User: The target is glutathione peroxidase from Bacillales.
Target sequence: MSNLYGFDILQNNGVIRSMADFQGKVILIVNTASKCGLTPQFEELEKLFQTYQENDFVILGFPCNQFEQQEPGTGSEAEALCRKDYGVTFPMMDKIRVNDPKPHPLYAFLKEAQPFQGFDASNITGRMLKQMVKDKYPHLVTGNDIKWNFTKFLVDREGHVVRRFEPETPANEMEEAITELL
Starting nanobody, numbered sequentially like the target: QVQLVESGGGLVQAGGSLRLSCAASGFKKEYNNEGWYRQAPGKEREFVAAIMGDISYSYYADSVKGRFTISRDNAKNTVYLQMNSLKPEDTAVYYCAVILFDSSSDESEIYYWGQGTQVTVSS

Computed backbone of the complex, before any changes:
């Protein structure tokens, strides 16, 4: 599979930015929401960013309203909220669609590169997400579409998507995977 | 600081009902995941029920499904466990929990626990 450097993303100041701008870095890509029970994960993500940003690591946040409308405002409003309420300093992009209709091409690529492997049933959050998706979003039970807010994709220094983490994945597991690529 | 205070435990005959309450304070957000766990003497603490407060979605252990109902009053920052058709096997200390993610341990989740409330079901 090719790398992701051919894709463009939109910043909240209207500037189109190439994913090639992040060439050589380990990248964690996250779809986010400001009104979700998982929104406190911004604190854990910021800790990861602060710890490893000097080692060519970056987190890219993509606000998304496709899960229970938990991101109802603009991308600029989402960015302002996470910075004010959770101290986020990593880049936050304009709002994006991750699933049909009209998913952003970057997310179409991410989902194909790293398929959904199931929720982790060893923790209660993973069990709850699994059952909630089955009950409220039966069309998402199968396939590689994004299942909920705070799904992550890990990208190596050559732009290859090497891991997918569902929302319930603990930060220490993600940290281990990140440090293997630094 | 997060504080969780359980109430509503007691002694009840088999087939009876109890309603547990967990009043929470010190939360940053009212939509955290919350749950109930229980521990019988000499046994490991086990999951009973949880709720995703932001979307009011409830999840139950198989042993209590259909008999227990978890709910949340967001205005009072209080979670409830309605326990019906109680059995002697339900005898335990019941703990309220708030469940968060954290990078500081090998556990997948951080739990904030209350002190617990005793439920005793006599045969």
């Amino acid at each position: 599979m090719s790398n992701l450097y051919g894709f463009d993303i939109l910043q909240n100041n209207g500037v189109i930015r190439s994913m090639a701008d992040f060439q050589g870095k380990v990248i964690l890509i996250v779809n986010t929401a400001s009104k979700c029970g998982l929104t406190p994960q911004f604190e854990e993500l910021e800790k990861l960013f602060q710890t490893y940003q000097e080692n060519d690591f970056v987190i890219l946040g993509f606000p998304c309203n496709q899960f229970e409308q938990q991101e109802p405002g603009t991308g600029s409003e989402a960015e302002a909220l996470c910075r004010k309420d959770y101290g986020v300093t990593f880049p936050m992009m304009d709002k994006i669609r991750v699933n049909d209709p009209k998913p952003h091409p970057l997310y179409a690529f991410l989902k194909e590169a790293q398929p959904f492997q199931g929720f982790d049933a060893s923790n209660i959050t993973g069990r709850m997400l699994k059952q909630m998706v089955k009950d409220k979003y039966p069309h998402l039970v199968t396939g590689n579409d994004i299942k909920w807010n705070f799904t992550k994709f890990l990208v190596d220094r050559e732009g290859h998507v090497v891991r997918r983490f569902e929302p319930e994945t603990p930060a220490n597991e993600m940290e281990e995977a990140i440090t293997e690529l630094l | 600081q997060v504080q969780l205070v359980e109430s509503g435990g007691g002694l009840v005959q088999a087939g009876g009902s109890l309603r547990l309450s967990c009043a929470a304070s010190g939360f940053k957000k009212e939509y955290n995941n919350e749950g109930w766990y229980r521990q019988a003497p000499g046994k490991e603490r086990e999951f009973v029920a949880a709720i995703m407060g932001d979307i009011s979605y409830s999840y139950y252990a198989d042993s209590v499904k259909g008999r227990f109902t978890i709910s949340r009053d967001n205005a009072k920052n209080t979670v409830y466990l309605q326990m019906n058709s109680l059995k002697p096997e339900d005898t335990a200390v019941y703990y309220c929990a708030v469940i968060l993610f954290d990078s500081s341990s090998d556990e997948s989740e951080i739990y904030y626990w209350g002190q617990g409330t005793q439920v005793t079901v006599s045969s």

Reply: All structures and binding outcomes here are predictions, with no affinity measurements behind them.

User: Round 1 makes I51L/Y59W in the nanobody's CDR2. What happens?

Reply: The pair underperforms the start by a wide margin in silico. Binder residue 51 only grazes target M128 in either form, and W59 lies against the same target residues as Y59: I124, R127, M128 and Q131. The contacts don't explain the drop, and the start remains the running best.

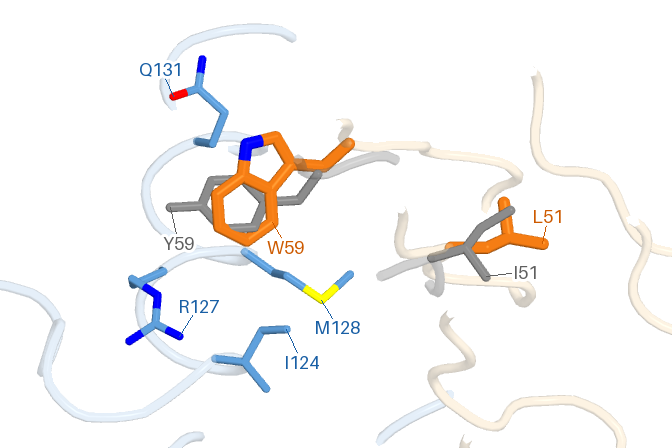
Y59W and I51L beside target I124, R127, M128 and Q131, with old side chains gray, new ones orange and target residues blue. Each close-up shows one of several predicted models, with close polar atoms joined by dashes; the text counts only contacts that most of the models share.

User: What about K29R in CDR1 with F101W in CDR3?

Reply: The calculation favors this pair, which becomes the running best. Neither K29 nor R29 makes lasting contact. W101 keeps the phenylalanine's contacts with target L38, Q41, T125 and E168, reaches T169, and hydrogen-bonds to E44. Binder S108 also gains hydrogen bonds to target E44 and the A171 backbone. A larger ring with an NH donor plausibly suits this partly greasy, partly acidic site, though the mutations aren't separated.

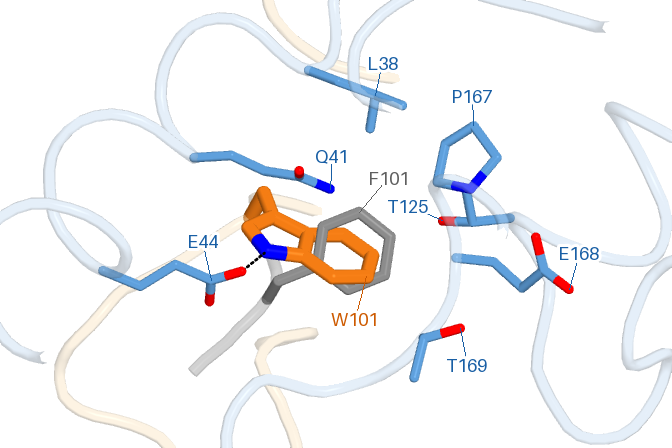
F101W among target L38, Q41, E44, T125, E168 and T169.

User: Round 3 is S103A, in CDR3.

Reply: It underperforms the running best in silico. S103 rests against target E43 and E44, with a backbone hydrogen bond to K47. With alanine the pose shifts: A103 meets target P170, and binder W101 trades L38, T125 and its E44 bond for A171 and M174. The small polar serine may help position the loop beside these charged residues.

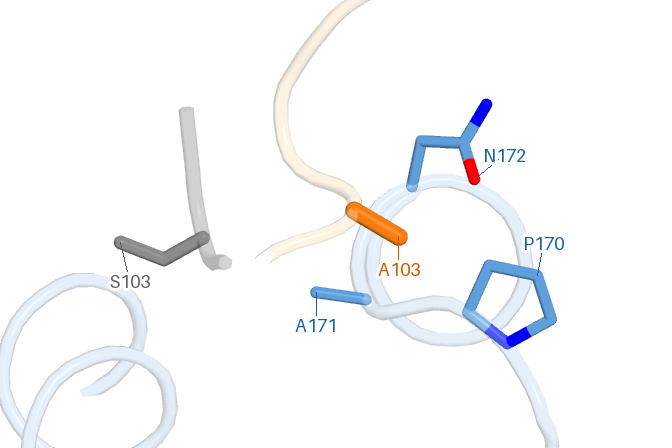
S103A near target P170, A171 and N172, with the old binder overlaid on the new pose.

User: How does Y31N/S108I fare?

Reply: It is strongly disfavored by the calculation. In CDR1, Y31 covers target K35, C36 and P40, whereas N31 only skims C36 and G37. In CDR3, I108 keeps target P170 but loses serine's hydrogen bonds to E44 and A171, and binder W101 loses its E44 bond too. Either mutation could be responsible.

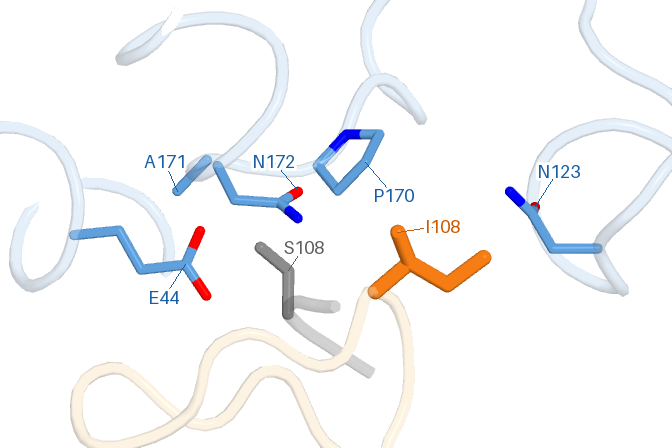
S108I with target E44, P170 and A171.

User: Round 5 combines I55V in CDR2 with E109I in CDR3.

Reply: This falls far below the running best in silico. The shorter V55 keeps target E68 and W148 and gains a backbone hydrogen bond to K136, but no longer reaches M132. E109 hydrogen-bonds to target T125 and its backbone, while I109 only brushes N123 and E168. Lost hydrophobic contact and a lost polar anchor are both plausible causes.

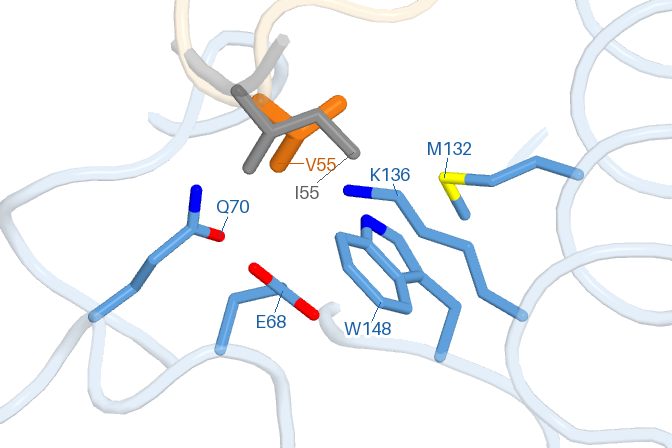
I55V with target E68, M132, K136 and W148.

User: And Y31L/S108L?

Reply: The calculation disfavors it heavily. L31 loses the tyrosine's hold on the target, and L108 sits loosely by target E168 and P170 without serine's hydrogen bonds. Binder W101 comes away from target E44, and binder I99 from I124. A salt bridge forms between binder R29 and target E43, but apparently cannot compensate.

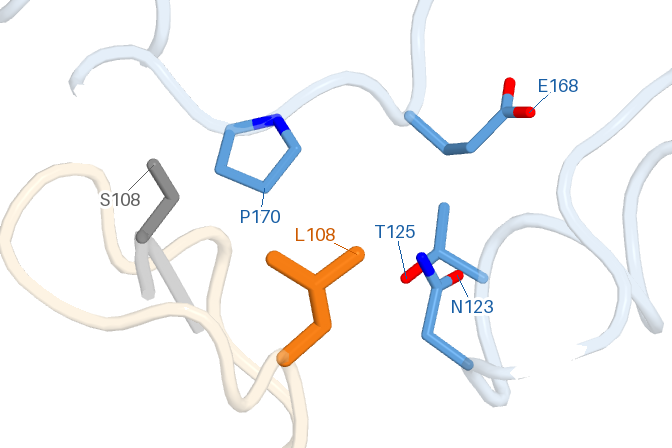
S108L near target E168 and P170, with the old binder overlaid on the new pose.

User: Round 7 tries Y31P/S108G.

Reply: It comes out about level in silico, so the running best stays. P31 makes no lasting contact, and G108 just grazes target P170. Elsewhere, binder R29 pairs with target E43, and binder N32 hydrogen-bonds to T125. Neither the ring at 31 nor the hydrogen bonds at 108 seem indispensable, which suggests that bulk at 108 may have hurt earlier.

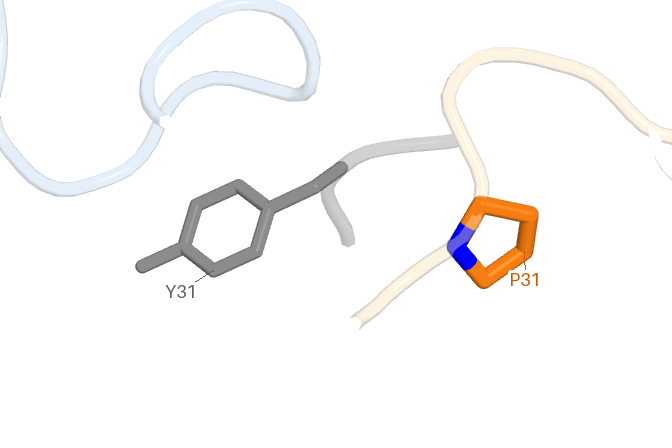
Y31P with the old binder overlaid on the new pose and no target residue close enough to draw.

User: What does Y31G/S108R do?

Reply: It underperforms by a large margin in silico. G31 only skims target G37. R108 keeps target P170 and forms a salt bridge with D120, but gives up the bonds to E44 and A171, while binder W101 loses L38 and E44. The long arginine may disturb the seating of CDR3, though glycine could also loosen CDR1.

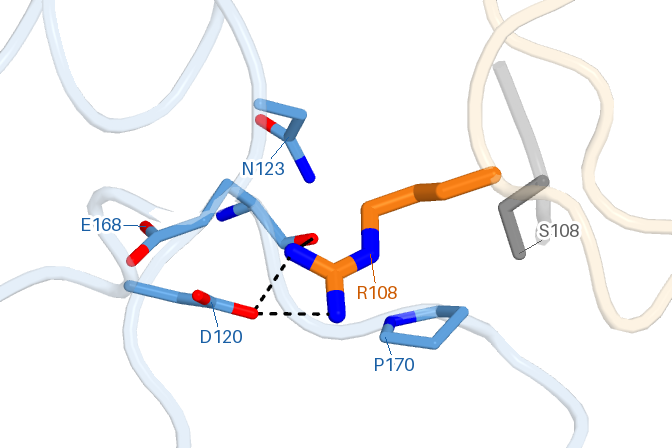
S108R with target D120 and P170, the old binder overlaid on the new pose.

User: Round 9 pairs S108R with E30N in CDR1.

Reply: This is disfavored by the calculation. N30 loses the glutamate's light touch on target C36 and G37. R108 again bridges to target D120, and binder W101 moves from L38 and T125 toward A171 and M174, much as with S103A. That fits a preference for a small residue at 108, without isolating it.

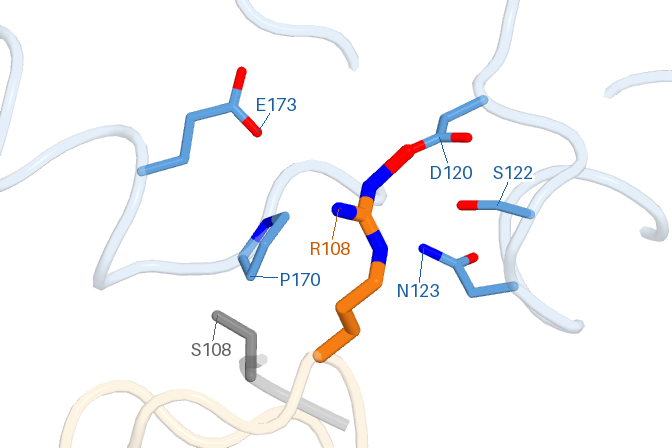
S108R near target D120, N123 and P170, with the old binder overlaid on the new pose.

User: What about I55F/Y57I, both in CDR2?

Reply: It underperforms severely in silico, and the binder cannot be placed reliably, so its new contacts are unknown. In the running best, I55 fits against target E68, M132 and W148. Y57 lies along target Q131, M132, D135 and K136, hydrogen-bonding to D135 and the Q131 backbone. Phenylalanine may crowd the first site, and isoleucine lacks the ring and hydroxyl for the second.

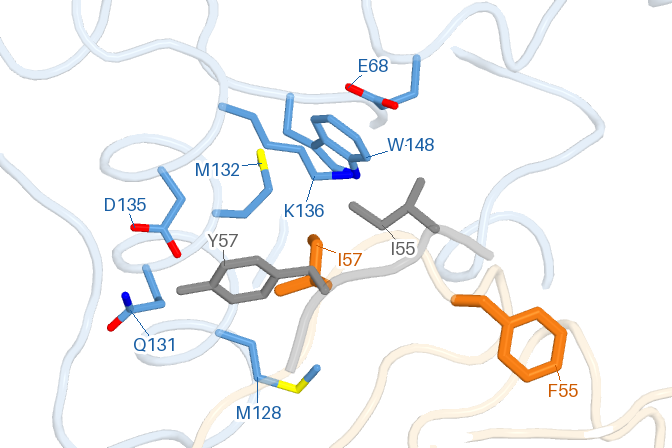
Y57I and I55F with target E68, Q131, M132, D135, K136 and W148.

User: Round 11 is N33I, in CDR1.

Reply: N33I outperforms the running best in silico and takes its place. Asparagine hardly reaches target M128, while isoleucine settles against both I124 and M128. Binder R29 also gains target P40 and the E43 salt bridge, and binder N32 bonds to T125. This mutation comes alone, so the credit is its own, probably for matching a hydrophobic patch with a hydrophobic side chain.

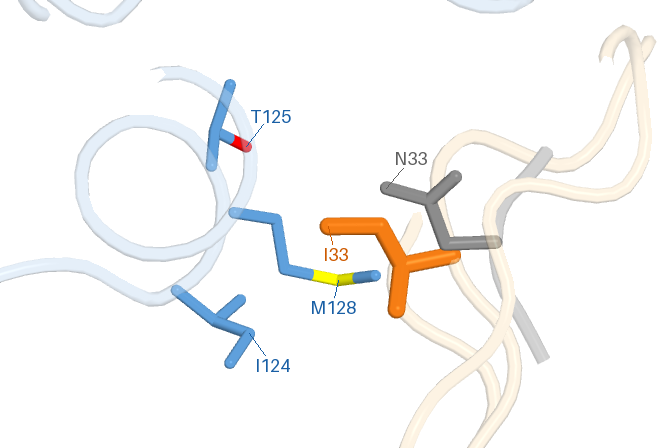
N33I beside target I124, T125 and M128.

User: How about E30P on that design?

Reply: The calculation disfavors it. E30 now leans on target P40, a contact that proline loses. Binder N32 loses its bond to target T125, W101 slips from L38 toward A171 and M174, and binder D102 ends up near the like-charged target E44. Proline's constrained backbone may reshape CDR1, with effects reaching CDR3.

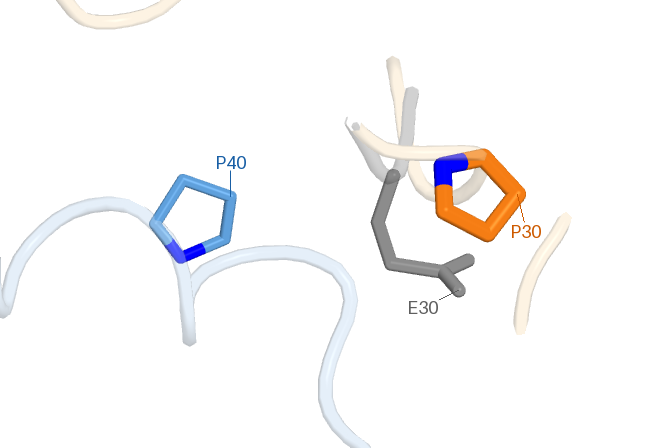
E30P next to target P40.

User: Round 13 makes Y31E/Y57I.

Reply: It trails the running best by a long way in silico. The binder adopts a different pose, in which E31 makes a backbone hydrogen bond to target R127, replacing the tyrosine's faint contact with G37. I57 only brushes target G37 and M128, abandoning the helix face from Q131 to K136. Y57 may help fix the orientation, though Y31E could contribute to the move.

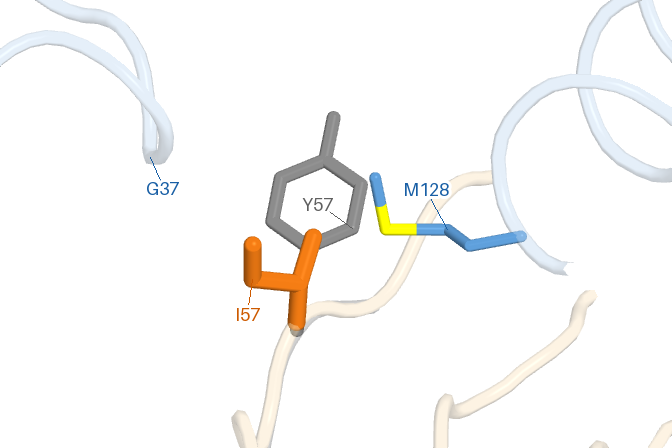
Y57I near target G37 and M128, with the old binder overlaid on the new pose.

User: What happens with Y57F, alongside Y111H in CDR3?

Reply: The pair is strongly disfavored by the calculation. F57 lies against target M128, Q131 and M132 but loses the hydrogen bonds to Q131 and D135. H111 gives up a marginal contact with target I124. The pose shifts, and binder R29 loses its E43 salt bridge. Since Y111 does so little at the interface, the missing hydroxyl at 57 is the likelier cause.

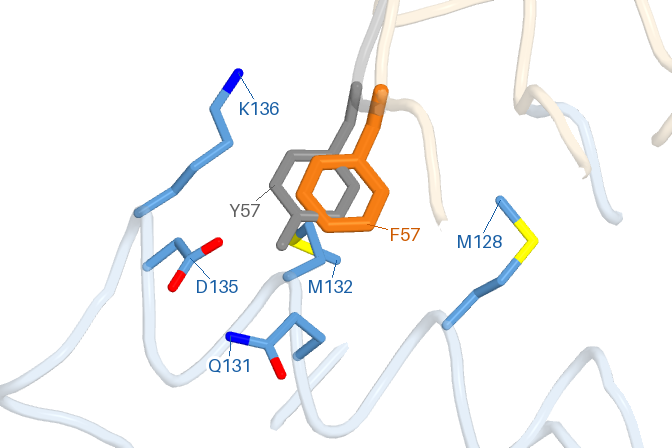
Y57F with target M128, Q131, M132, D135 and K136.

User: Round 15 is E30T/Y57E.

Reply: In silico, it underperforms greatly. T30 only grazes target G37 and P40. E57 still meets target M132 and D135, but puts a negative charge beside D135, where tyrosine offered a hydrogen bond. Binder W101 again loses target L38. Repulsion may add to the cost of removing the ring, although E30T shares the suspicion.

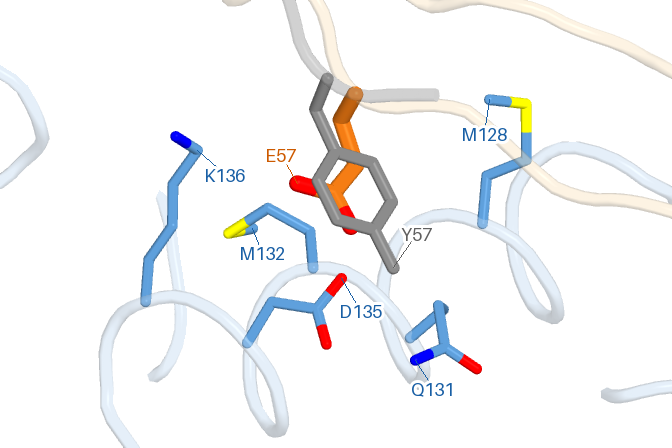
Y57E with target M132, D135 and K136.

User: And Y31P/N32L, both in CDR1?

Reply: The calculation favors it, making it the new running best. P31 drops a faint contact with target G37. L32 exchanges asparagine's hydrogen bond to target T125 for close contact with G37, L38 and T125, and binder M52 gains target L129. Better hydrophobic filling by leucine is the natural inference, but proline may help by shaping the loop.

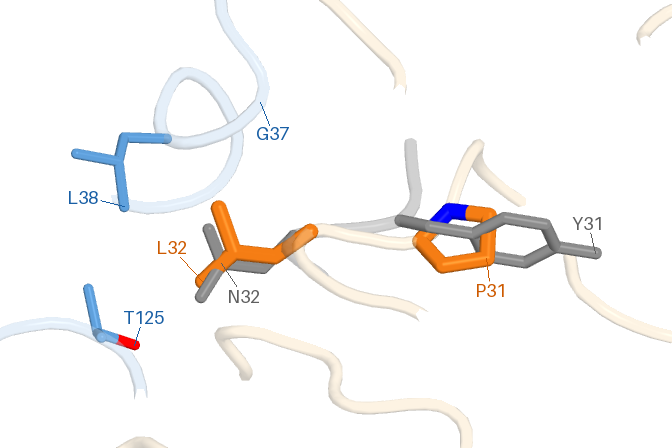
N32L and Y31P with target G37, L38 and T125.

User: Round 17 puts D102R/S108R into CDR3.

Reply: This underperforms the running best in silico. R102 replaces an aspartate close to target E43's negative charge, forming a salt bridge with E44 and a hydrogen bond to the T169 backbone. However, R108 loses all of serine's contacts, binder F47 leaves target I124, and binder M52 leaves L129. Any benefit from the charge reversal may be masked by S108R.

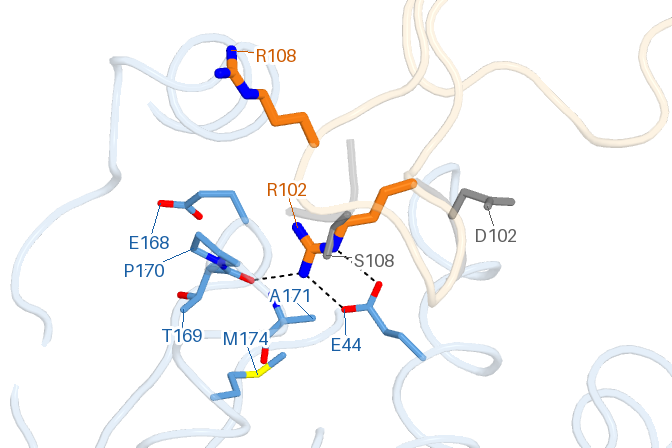
D102R and S108R near target E44, T169, P170 and A171.

User: What does I55M do?

Reply: The calculation disfavors it by a wide margin. M55 holds none of isoleucine's contacts with target E68, M132 and W148. Binder Y57 also loses its bond to the target Q131 backbone, and binder I99 loses I124. Since this is a lone mutation, hydrophobicity is evidently not enough here. Isoleucine's particular size and branching probably matter, consistent with the valine and phenylalanine rounds.

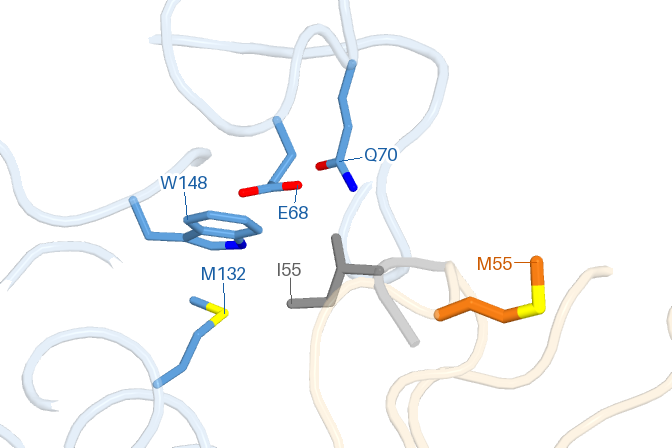
I55M with target E68, M132 and W148.

User: Which design is best overall, and what does this target want?

Reply: The round 16 design, carrying K29R/Y31P/N32L/N33I/F101W, far outperforms the start in silico, with a confidently predicted interface.
Final sequence: QVQLVESGGGLVQAGGSLRLSCAASGFKREPLIEGWYRQAPGKEREFVAAIMGDISYSYYADSVKGRFTISRDNAKNTVYLQMNSLKPEDTAVYYCAVILWDSSSDESEIYYWGQGTQVTVSS

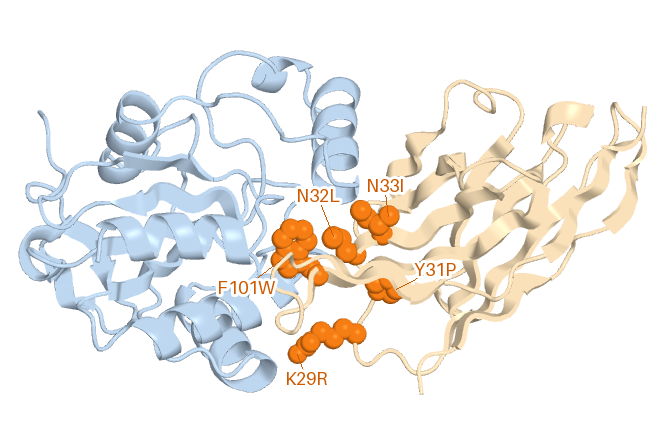
The final complex, with the target pale blue, the binder pale orange and side chains that differ from the start as orange spheres.

The predictions favor hydrophobic cover for target L38, I124, T125 and M128, supplied by binder L32 and I33 alongside F47, A50, M52, Y59 and I99. They favor isoleucine at binder 55, against target M132 and W148, and tyrosine at 57, whose ring and hydroxyl suit Q131 through K136. At 101 they favor a large aromatic that spans target L38 to P170 and donates a hydrogen bond to E44.

Around that core, the favored design keeps polar contacts: binder R29 with target E43, S103 with K47, S108 with E44 and A171, and E109 with T125. Binder 31 needs no target contact and tolerates proline.

The calculation disfavors methionine at 55, proline at 30 and alanine at 103. On evidence from paired mutations only, it also argues against replacing Y57, enlarging 108, or placing an acid beside target D135. New salt bridges don't guarantee better predicted binding, especially when W101 or the contacts around target I124 are displaced.